# An antibody Fv interface with a bacterial S4 domain protein

The target was a bacterial RNA-binding S4 domain-containing protein, possibly represented here by a single domain. Its binding site combined helical and loop surfaces bearing several basic residues with a largely hydrophobic C-terminal tail.

Target sequence: MIRLGQFLKFANLAETGGMARELIAEGAVSVNGEKETRRGRQLHPGDVVTVRSGDQQVTETVDLSGEIDVPW

The binder was an antibody Fv, comprising the variable domains of a heavy chain (HC) and a light chain (LC).

Starting sequences: VH: EVQLVQSGAEVKKPGSSVKVSCKASGGFTSDIIISWVRQAPGQGLEWMGAIIPILGRTNYAQKFQGRVTITADESTSTAYMELSSLRSEDTAVYYCARKLVFSLHLEYWGQGTLVTVSS VL: NFMLTQPHSVSESPGKTVTISCTRSSGSIGDNDVQWYQQRPGSAPTTVIYEDDERPSGVPDRFSGSIDSSSNSASLTISGLKTEDEADYYCQSYDDSRKTLIFGGGTKLTVL

Predicted complex (target, then binder):
Amino acid sequence: MIRLGQFLKFANLAETGGMARELIAEGAVSVNGEKETRRGRQLHPGDVVTVRSGDQQVTETVDLSGEIDVPW
Amino acid sequence: EVQLVQSGAEVKKPGSSVKVSCKASGGFTSDIIISWVRQAPGQGLEWMGAIIPILGRTNYAQKFQGRVTITADESTSTAYMELSSLRSEDTAVYYCARKLVFSLHLEYWGQGTLVTVSS
Amino acid sequence: NFMLTQPHSVSESPGKTVTISCTRSSGSIGDNDVQWYQQRPGSAPTTVIYEDDERPSGVPDRFSGSIDSSSNSASLTISGLKTEDEADYYCQSYDDSRKTLIFGGGTKLTVL
């Protein structure tokens, strides 16, 4: 399991953990199309995370394969 | 409830090795990391390294690279830390601790294993 | 590589409030979450704060955590001090470049 705040940092949707916290608190983050303000929201493979910033948005699917760095 | 139970205290000679065990009562799942942290008498906490037991992937602090080997036996839900070429400054309490793979939080700690290195 | 610096000791009377600082030497304290551990003599550490300001179940709400970007530090605040709070306290973060957990040097809290 990965929590929303962790996913934003380690999937490179936020540069830092602090930025991830701010994005979530500001309501800039949606999970499966619904706004999520809990940085502790648990995510499962296949969940879809969207980050909106101004007129731009980035969407990533939770997929823990490939080159994701594990924070030891 | 997760519990980490470590092997008993050991007294070792300089130049020898020690292998400390850490049994996880809840077993190993794919989303956990077992970390090893030591504490010399009267000193602070020092991270040594960790293992993802299901994958067998390890990461060691540079200070211990070449002297530490961390392993896990999935069938017994037990992790091991082996430290070689022991010196007196390796005298410490050795803890295992568990975290989720993407968390930075060492949530559960073993009771500690005192390793004393003396001639 | 960075260090987390804590005061060596702090003391305060029962019922009062104490704050323990944890200052990051380089890079930003906000780069990664800060945890706080309590260690009583002869015991393993236990978590009192994780993810900057979250309390595990069973930790009383008189324990709180905070981040101050301007001083590049984290703080553990314990209000309504009790004699049972007398312990060593360690902050902890993560070094992305070395991929290691970093602990502060520890703070001995004395409750007089």
């Amino acid at each position: 399991m990965i929590r929303l705040g962790q996913f934003l940092k380690f999937a490179n949707l936020a540069e830092t953990g602090g930025m991830a916290r701010e994005l979530i608190a500001e309501g800039a983050v949606s999970v499966n199309g619904e706004k999520e303000t809990r940085r502790g929201r648990q995510l499962h493979p296949g969940d879809v995370v969207t980050v909106r910033s101004g007129d731009q948005q980035v969407t990533e699917t939770v997929d823990l394969s490939g080159e994701i760095d594990v924070p030891w | 409830e997760v519990q980490l139970v470590q092997s008993g205290a050991e007294v070792k000679k300089p130049g020898s090795s020690v292998k400390v065990s850490c049994k996880a009562s809840g077993g190993f799942t794919s989303d956990i990391i077992i970390s090893w942290v030591r504490q010399a008498p009267g000193q602070g906490l020092e991270w040594m390294g960790a293992i993802i037991p299901i994958l067998g992937r390890t990461n060691y602090a540079q200070k211990f690279q070449g002297r530490v080997t961390i392993t896990a036996d999935e069938s017994t839900s037990t992790a091991y830390m082996e430290l070689s070429s022991l010196r007196s400054e390796d005298t410490a309490v050795y803890y295992c601790a568990r975290k989720l793979v993407f968390s930075l939080h060492l949530e559960y700690w073993g009771q500690g294993t005192l390793v004393t290195v003396s001639s | 590589n960075f260090m987390l610096t804590q005061p060596h000791s702090v003391s305060e009377s029962p019922g009062k409030t104490v704050t323990i600082s944890c200052t990051r030497s380089s890079g930003s304290i906000g780069d990664n979450d800060v945890q706080w551990y309590q260690q009583r003599p002869g015991s393993a550490p236990t978590t009192v704060i994780y993810e900057d300001d979250e309390r595990p179940s069973g930790v009383p709400d008189r324990f709180s955590g905070s981040i101050d970007s301007s001083s590049n530090s984290a703080s553990l605040t314990i209000s309504g001090l009790k004699t049972e709070d007398e312990a060593d306290y360690y902050c902890q973060s993560y070094d992305d470049s070395r991929k290691t957990l970093i602990f502060g040097g520890g703070t001995k809290l004395t409750v007089l």

All structures and binding outcomes described here came from computation, and none was measured. Residues were numbered sequentially along each chain, without an antibody numbering scheme. Each candidate was made from the running best, initially the starting design, and compared with it.

## LC CDR2 and the CDR3 loops

The LC D52N candidate ranked higher than the starting design and became the running best. LC Asp52 had formed a salt bridge with target Arg21, whereas the neutral, similarly sized asparagine rested against that arginine. Elsewhere, HC Leu100 gained contact with target Met1 and HC Leu104 with target Phe10, while HC packing shifted around target Val70 and Pro71. Because LC Glu51, Asp53 and Glu54 flanked the position, removing a charge may have eased repulsion within the loop.

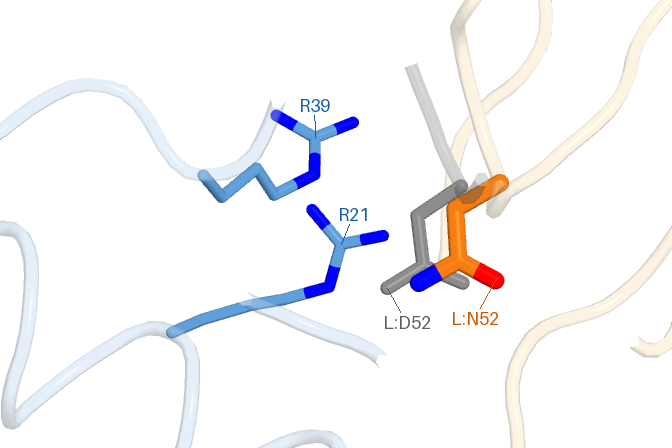
LC D52N near target Arg21 and Arg39, with the old side chain in gray, the new one in orange and target residues in blue. These views use one predicted model apiece and draw its polar contacts as dashes; some don't hold up in repeat predictions, and the text doesn't count them.

With HC L104Q, the design ranked far lower. The leucine had lain against target Phe10 and Pro71, but the glutamine candidate could not be placed reliably on the target. A polar amide was probably a poor partner for these nonpolar rings.

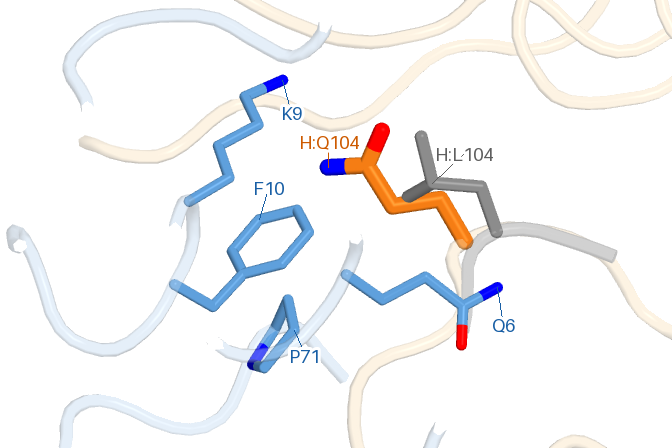
HC L104Q with target Gln6, Lys9, Phe10 and Pro71.

LC Y94W ranked lower than the running best. The tyrosine had contacted target Phe10, Pro71 and Trp72 and hydrogen-bonded to the Trp72 backbone. No dependable binding geometry emerged for tryptophan, whose larger ring system lacks the hydroxyl and may have fitted this space poorly.

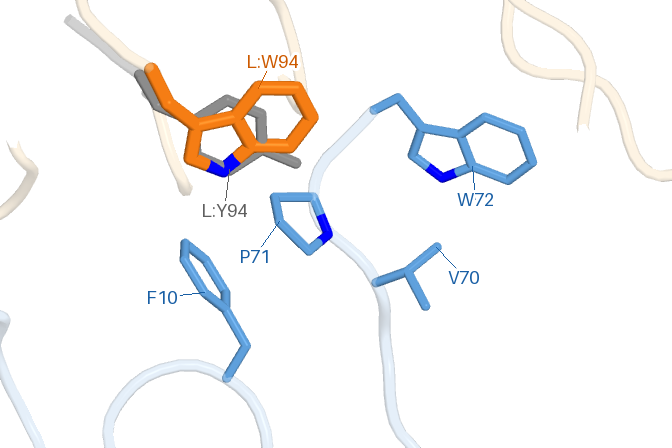
LC Y94W alongside target Phe10, Val70, Pro71 and Trp72.

## LC CDR1 and the neighbouring loops

The substitution LC G30D ranked higher and was carried forward with LC D52N. The glycine backbone had hydrogen-bonded to the backbone of target Gly18, and with aspartate this pairing extended to target Gly17. Since the contacts involved only main-chain atoms, replacing a flexible glycine may have helped by steadying the loop against the start of the target helix.

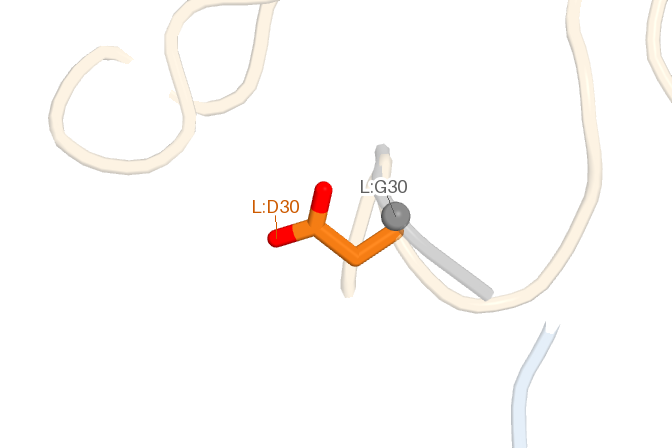
LC G30D, with no target residue near enough to be drawn.

Introducing LC E51D gave a candidate that ranked lower. The glutamate had formed salt bridges with target Arg3 and Arg39 and lain against Arg3 and Gln6. Aspartate kept the Arg3 bridge and hydrogen-bonded to Gln6, but lost the Arg39 bridge, as did LC Glu54. The shorter side chain apparently could not span both arginines, and new salt bridges from LC Asp30 and Asp33 did not compensate.

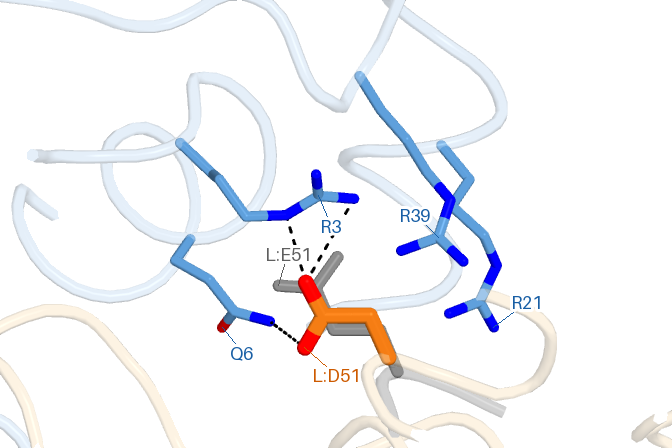
LC E51D among target Arg3, Gln6, Arg21 and Arg39.

The LC Y94V candidate ranked far lower, and its position on the target was uncertain. Valine is hydrophobic but short, so it probably could not reproduce the tyrosine's packing across target Phe10, Pro71 and Trp72. It also had no hydroxyl to offer the Trp72 backbone.

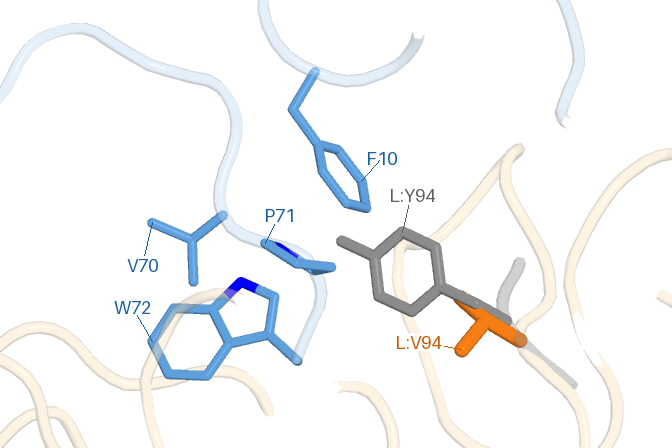
LC Y94V with target Phe10, Val70, Pro71 and Trp72.

HC L104E ranked far lower than the running best and yielded no trustworthy model of the complex. A carboxylate in place of the leucine, against target Phe10 and Pro71, would be expected to shed water at considerable cost. Together with the glutamine result, this suggested a need for a nonpolar side chain.

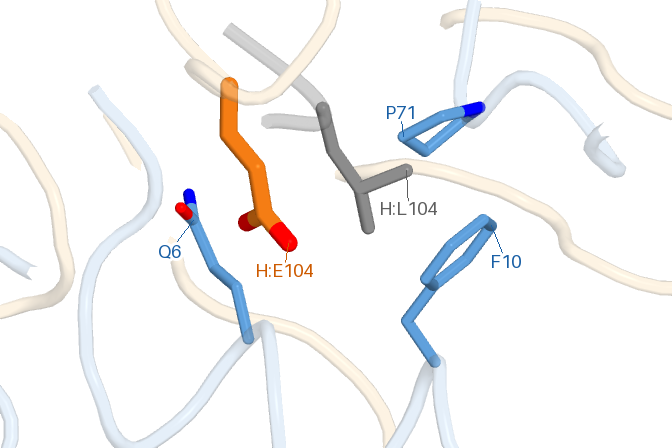
HC L104E near target Gln6, Phe10 and Pro71.

## HC CDR1 and CDR2

With HC D31G, the candidate ranked far lower. HC Asp31 had hydrogen-bonded to the backbone of target Met1, and the glycine variant had no well-defined binding mode. Loss of that bond or added loop flexibility could have been responsible, but the two could not be separated.

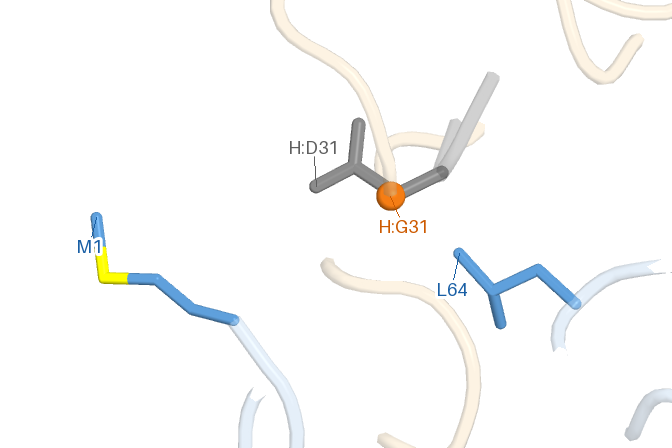
HC D31G with target Met1 and Leu64.

HC L55R ranked higher and joined the two LC substitutions in the running best. The leucine had made no consistent contact with the target, whereas arginine hydrogen-bonded to the backbone of target Leu64. Its length and terminal hydrogen-bond donors plausibly let it reach a carbonyl that leucine could not use.

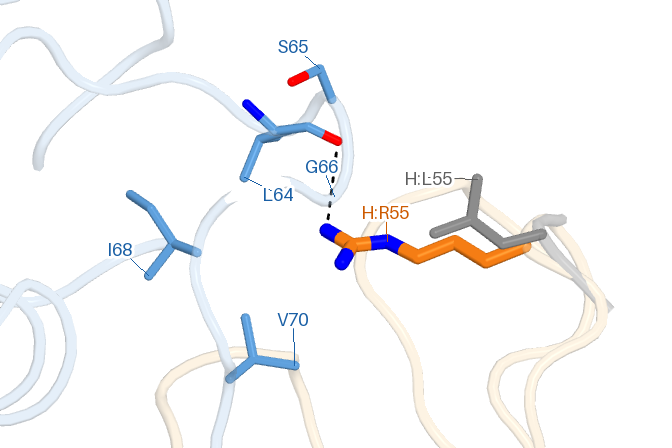
HC L55R beside target Leu64, Ser65, Gly66, Ile68 and Val70.

## The LC and the target's basic surface

The LC N52E candidate ranked far lower. Glutamate kept the asparagine's packing against target Arg21 and added a salt bridge to it. However, HC Leu100 lost contact with target Met1, and HC Phe102 with target Phe7 and Val70, although HC Ile52 now reached Val70. Returning a negative charge to this acidic loop may have cost more than the ion pair supplied.

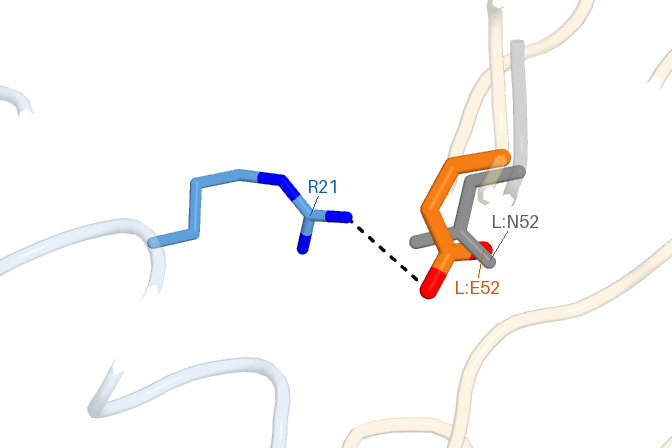
LC N52E next to target Arg21.

The substitution LC E54R left the design ranked far lower. The glutamate had formed salt bridges with target Arg3 and Arg39, while its replacement put a positive charge close to Arg3. Exchanging attraction for repulsion was the likely cause, and showed that the acids of this loop were not equally dispensable.

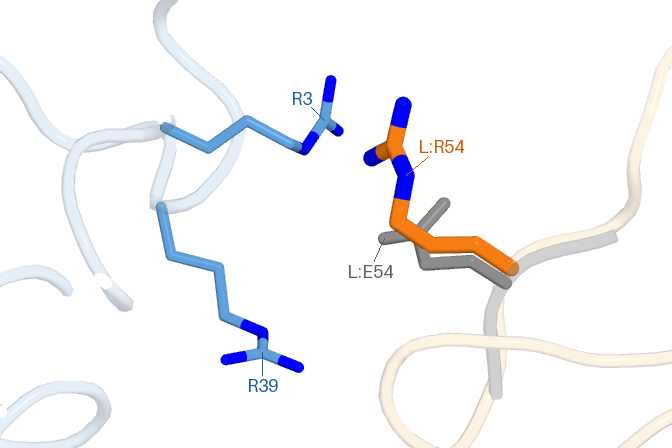
LC E54R with target Arg3 and Arg39.

LC N52D, which restored the starting residue, ranked far lower. Aspartate stayed against target Arg21 and regained the salt bridge, but HC Leu100, HC Phe102 and LC Glu51 lost their packing with target Met1, Phe7 and Gln6, respectively. Both acids had now ranked below asparagine, pointing to charge more than length as the difficulty.

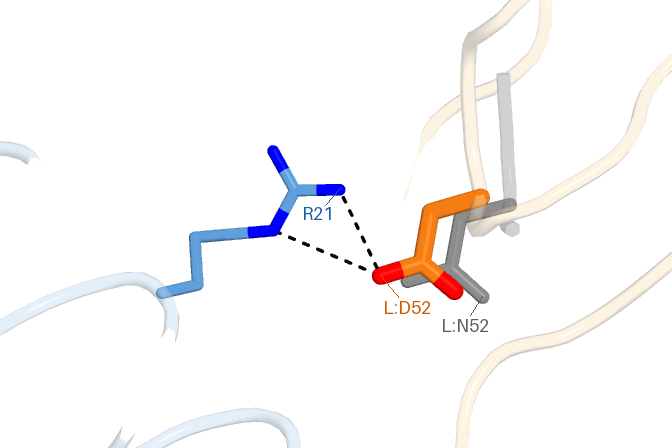
LC N52D beside target Arg21.

With LC D96E, the design ranked far lower. Both acids formed a salt bridge with target Lys9, so the local contact did not explain the result. The extra methylene may have displaced the partners slightly: HC packing with target Met1 and Phe7 was lost, as was a backbone hydrogen bond between LC Glu51 and target Arg21, while LC Lys99 gained contact with target Trp72.

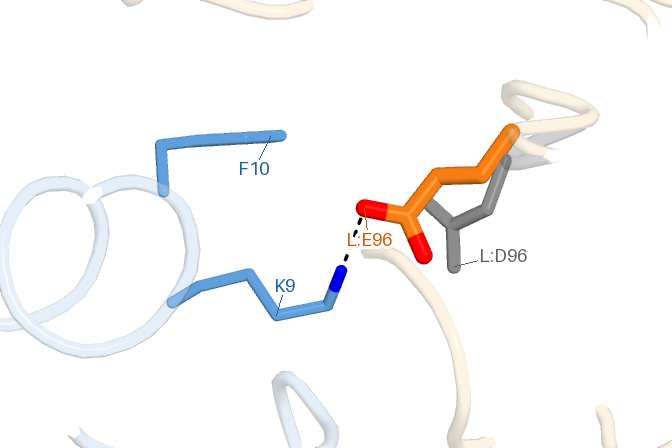
LC D96E near target Lys9 and Phe10.

## The target's tail and helical surface

The HC L104A candidate ranked far lower. Where leucine had engaged target Phe10 and Pro71, alanine only grazed target Gln6. Among other rearrangements, HC Arg55 lost its hydrogen bond to target Leu64 and HC Arg57 its contact with target Trp72. Nonpolar character alone thus seemed insufficient without enough bulk to fill the space.

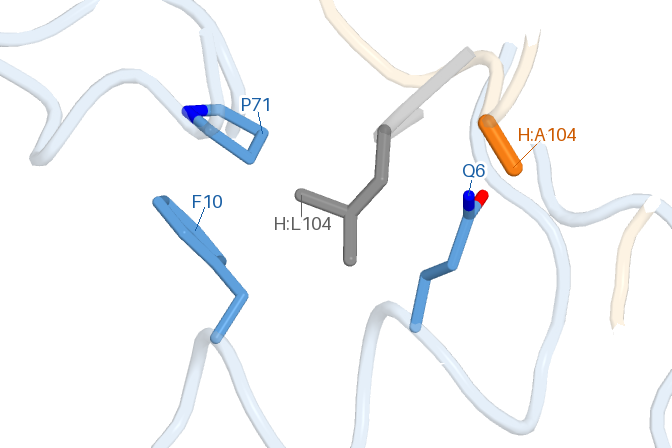
HC L104A with target Gln6, Phe10 and Pro71.

HC K99Y produced a candidate that ranked far lower. The lysine had donated a hydrogen bond to the backbone of target Pro71 while lying against Trp72. The tyrosine complex was too uncertain to interpret, but a rigid ring probably could not perform both roles of the flexible, amine-tipped chain.

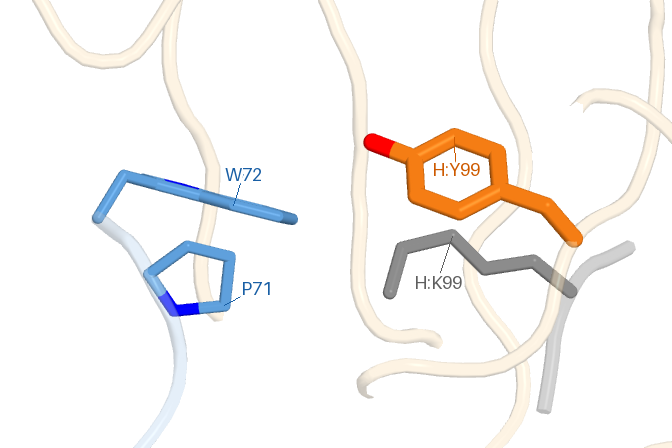
HC K99Y beside target Pro71 and Trp72.

The design carrying LC Y94P ranked far lower, with no reliable orientation on the target. Proline removed the ring and hydroxyl that had engaged target Phe10, Pro71 and Trp72, and may also have distorted the LC backbone. Taken with tryptophan and valine, it suggested that the position depended on tyrosine's particular shape and hydrogen bonding.

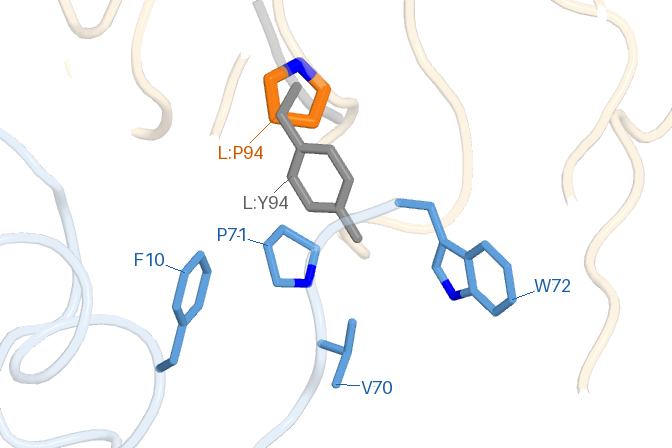
LC Y94P near target Phe10, Val70, Pro71 and Trp72.

LC D30Q ranked about level with the running best, and aspartate was retained. Glutamine preserved the main-chain hydrogen bonds to target Gly17 and Gly18, although neighbouring LC Asp31 lost a backbone hydrogen bond to target Lys9. The earlier gain at this position therefore seemed to owe more to replacing glycine than to adding a charge.

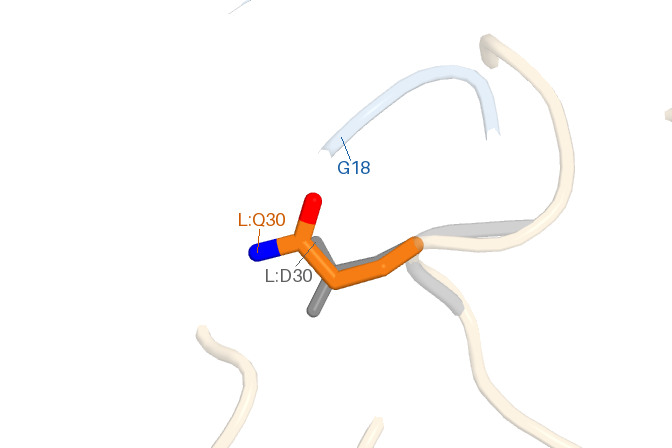
LC D30Q with target Gly18.

## The interface as a whole

The best design overall carried LC D52N, LC G30D and HC L55R. It ranked far higher than the starting design, and its interface was predicted with confidence.

Final sequences: VH: EVQLVQSGAEVKKPGSSVKVSCKASGGFTSDIIISWVRQAPGQGLEWMGAIIPIRGRTNYAQKFQGRVTITADESTSTAYMELSSLRSEDTAVYYCARKLVFSLHLEYWGQGTLVTVSS VL: NFMLTQPHSVSESPGKTVTISCTRSSGSIDDNDVQWYQQRPGSAPTTVIYENDERPSGVPDRFSGSIDSSSNSASLTISGLKTEDEADYYCQSYDDSRKTLIFGGGTKLTVL

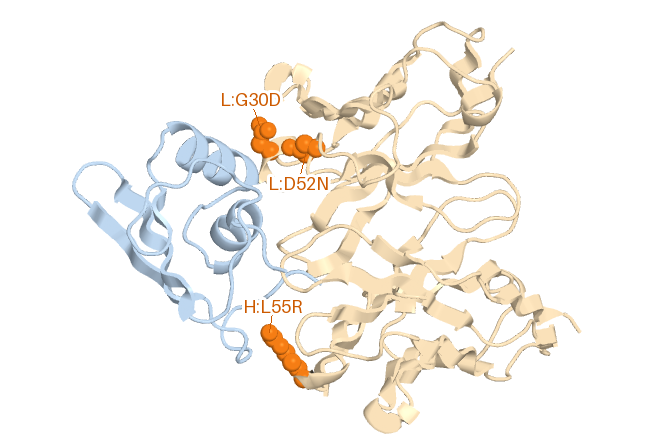
The whole final complex, with the target in pale blue, the binder in pale orange and side chains that differ from the start as orange spheres.

The predictions favored a close, largely nonpolar fit around target Phe10, Pro71 and Trp72, with leucine at HC 104, tyrosine at LC 94 and lysine at HC 99, the latter two also hydrogen-bonding to the tail's backbone. HC Phe102 lay among target Ile2, Phe7, Phe10, Leu64, Ile68 and Val70, and HC CDR1 and CDR2 residues surrounded target Trp72, although these contacts were not tested by substitution.

Against the basic surface, the predictions favored acids of particular lengths: glutamate at LC 51 and LC 54 for target Arg3 and Arg39, and aspartate at LC 96 for target Lys9. Neutral asparagine was preferred at LC 52, beside target Arg21. At the margins, predicted binding was best served by aspartate or glutamine at LC 30, aspartate at HC 31 and an arginine at HC 55 that reached the target backbone.

The changes to avoid, by these predictions, were polar or very small residues at HC 104, replacement of LC Tyr94 or HC Lys99, glycine at LC 30 or HC 31, a positive charge at LC 54, and altered acid length at LC 51 or LC 96. An acid at LC 52 was also disfavored, even though it formed a salt bridge with the target.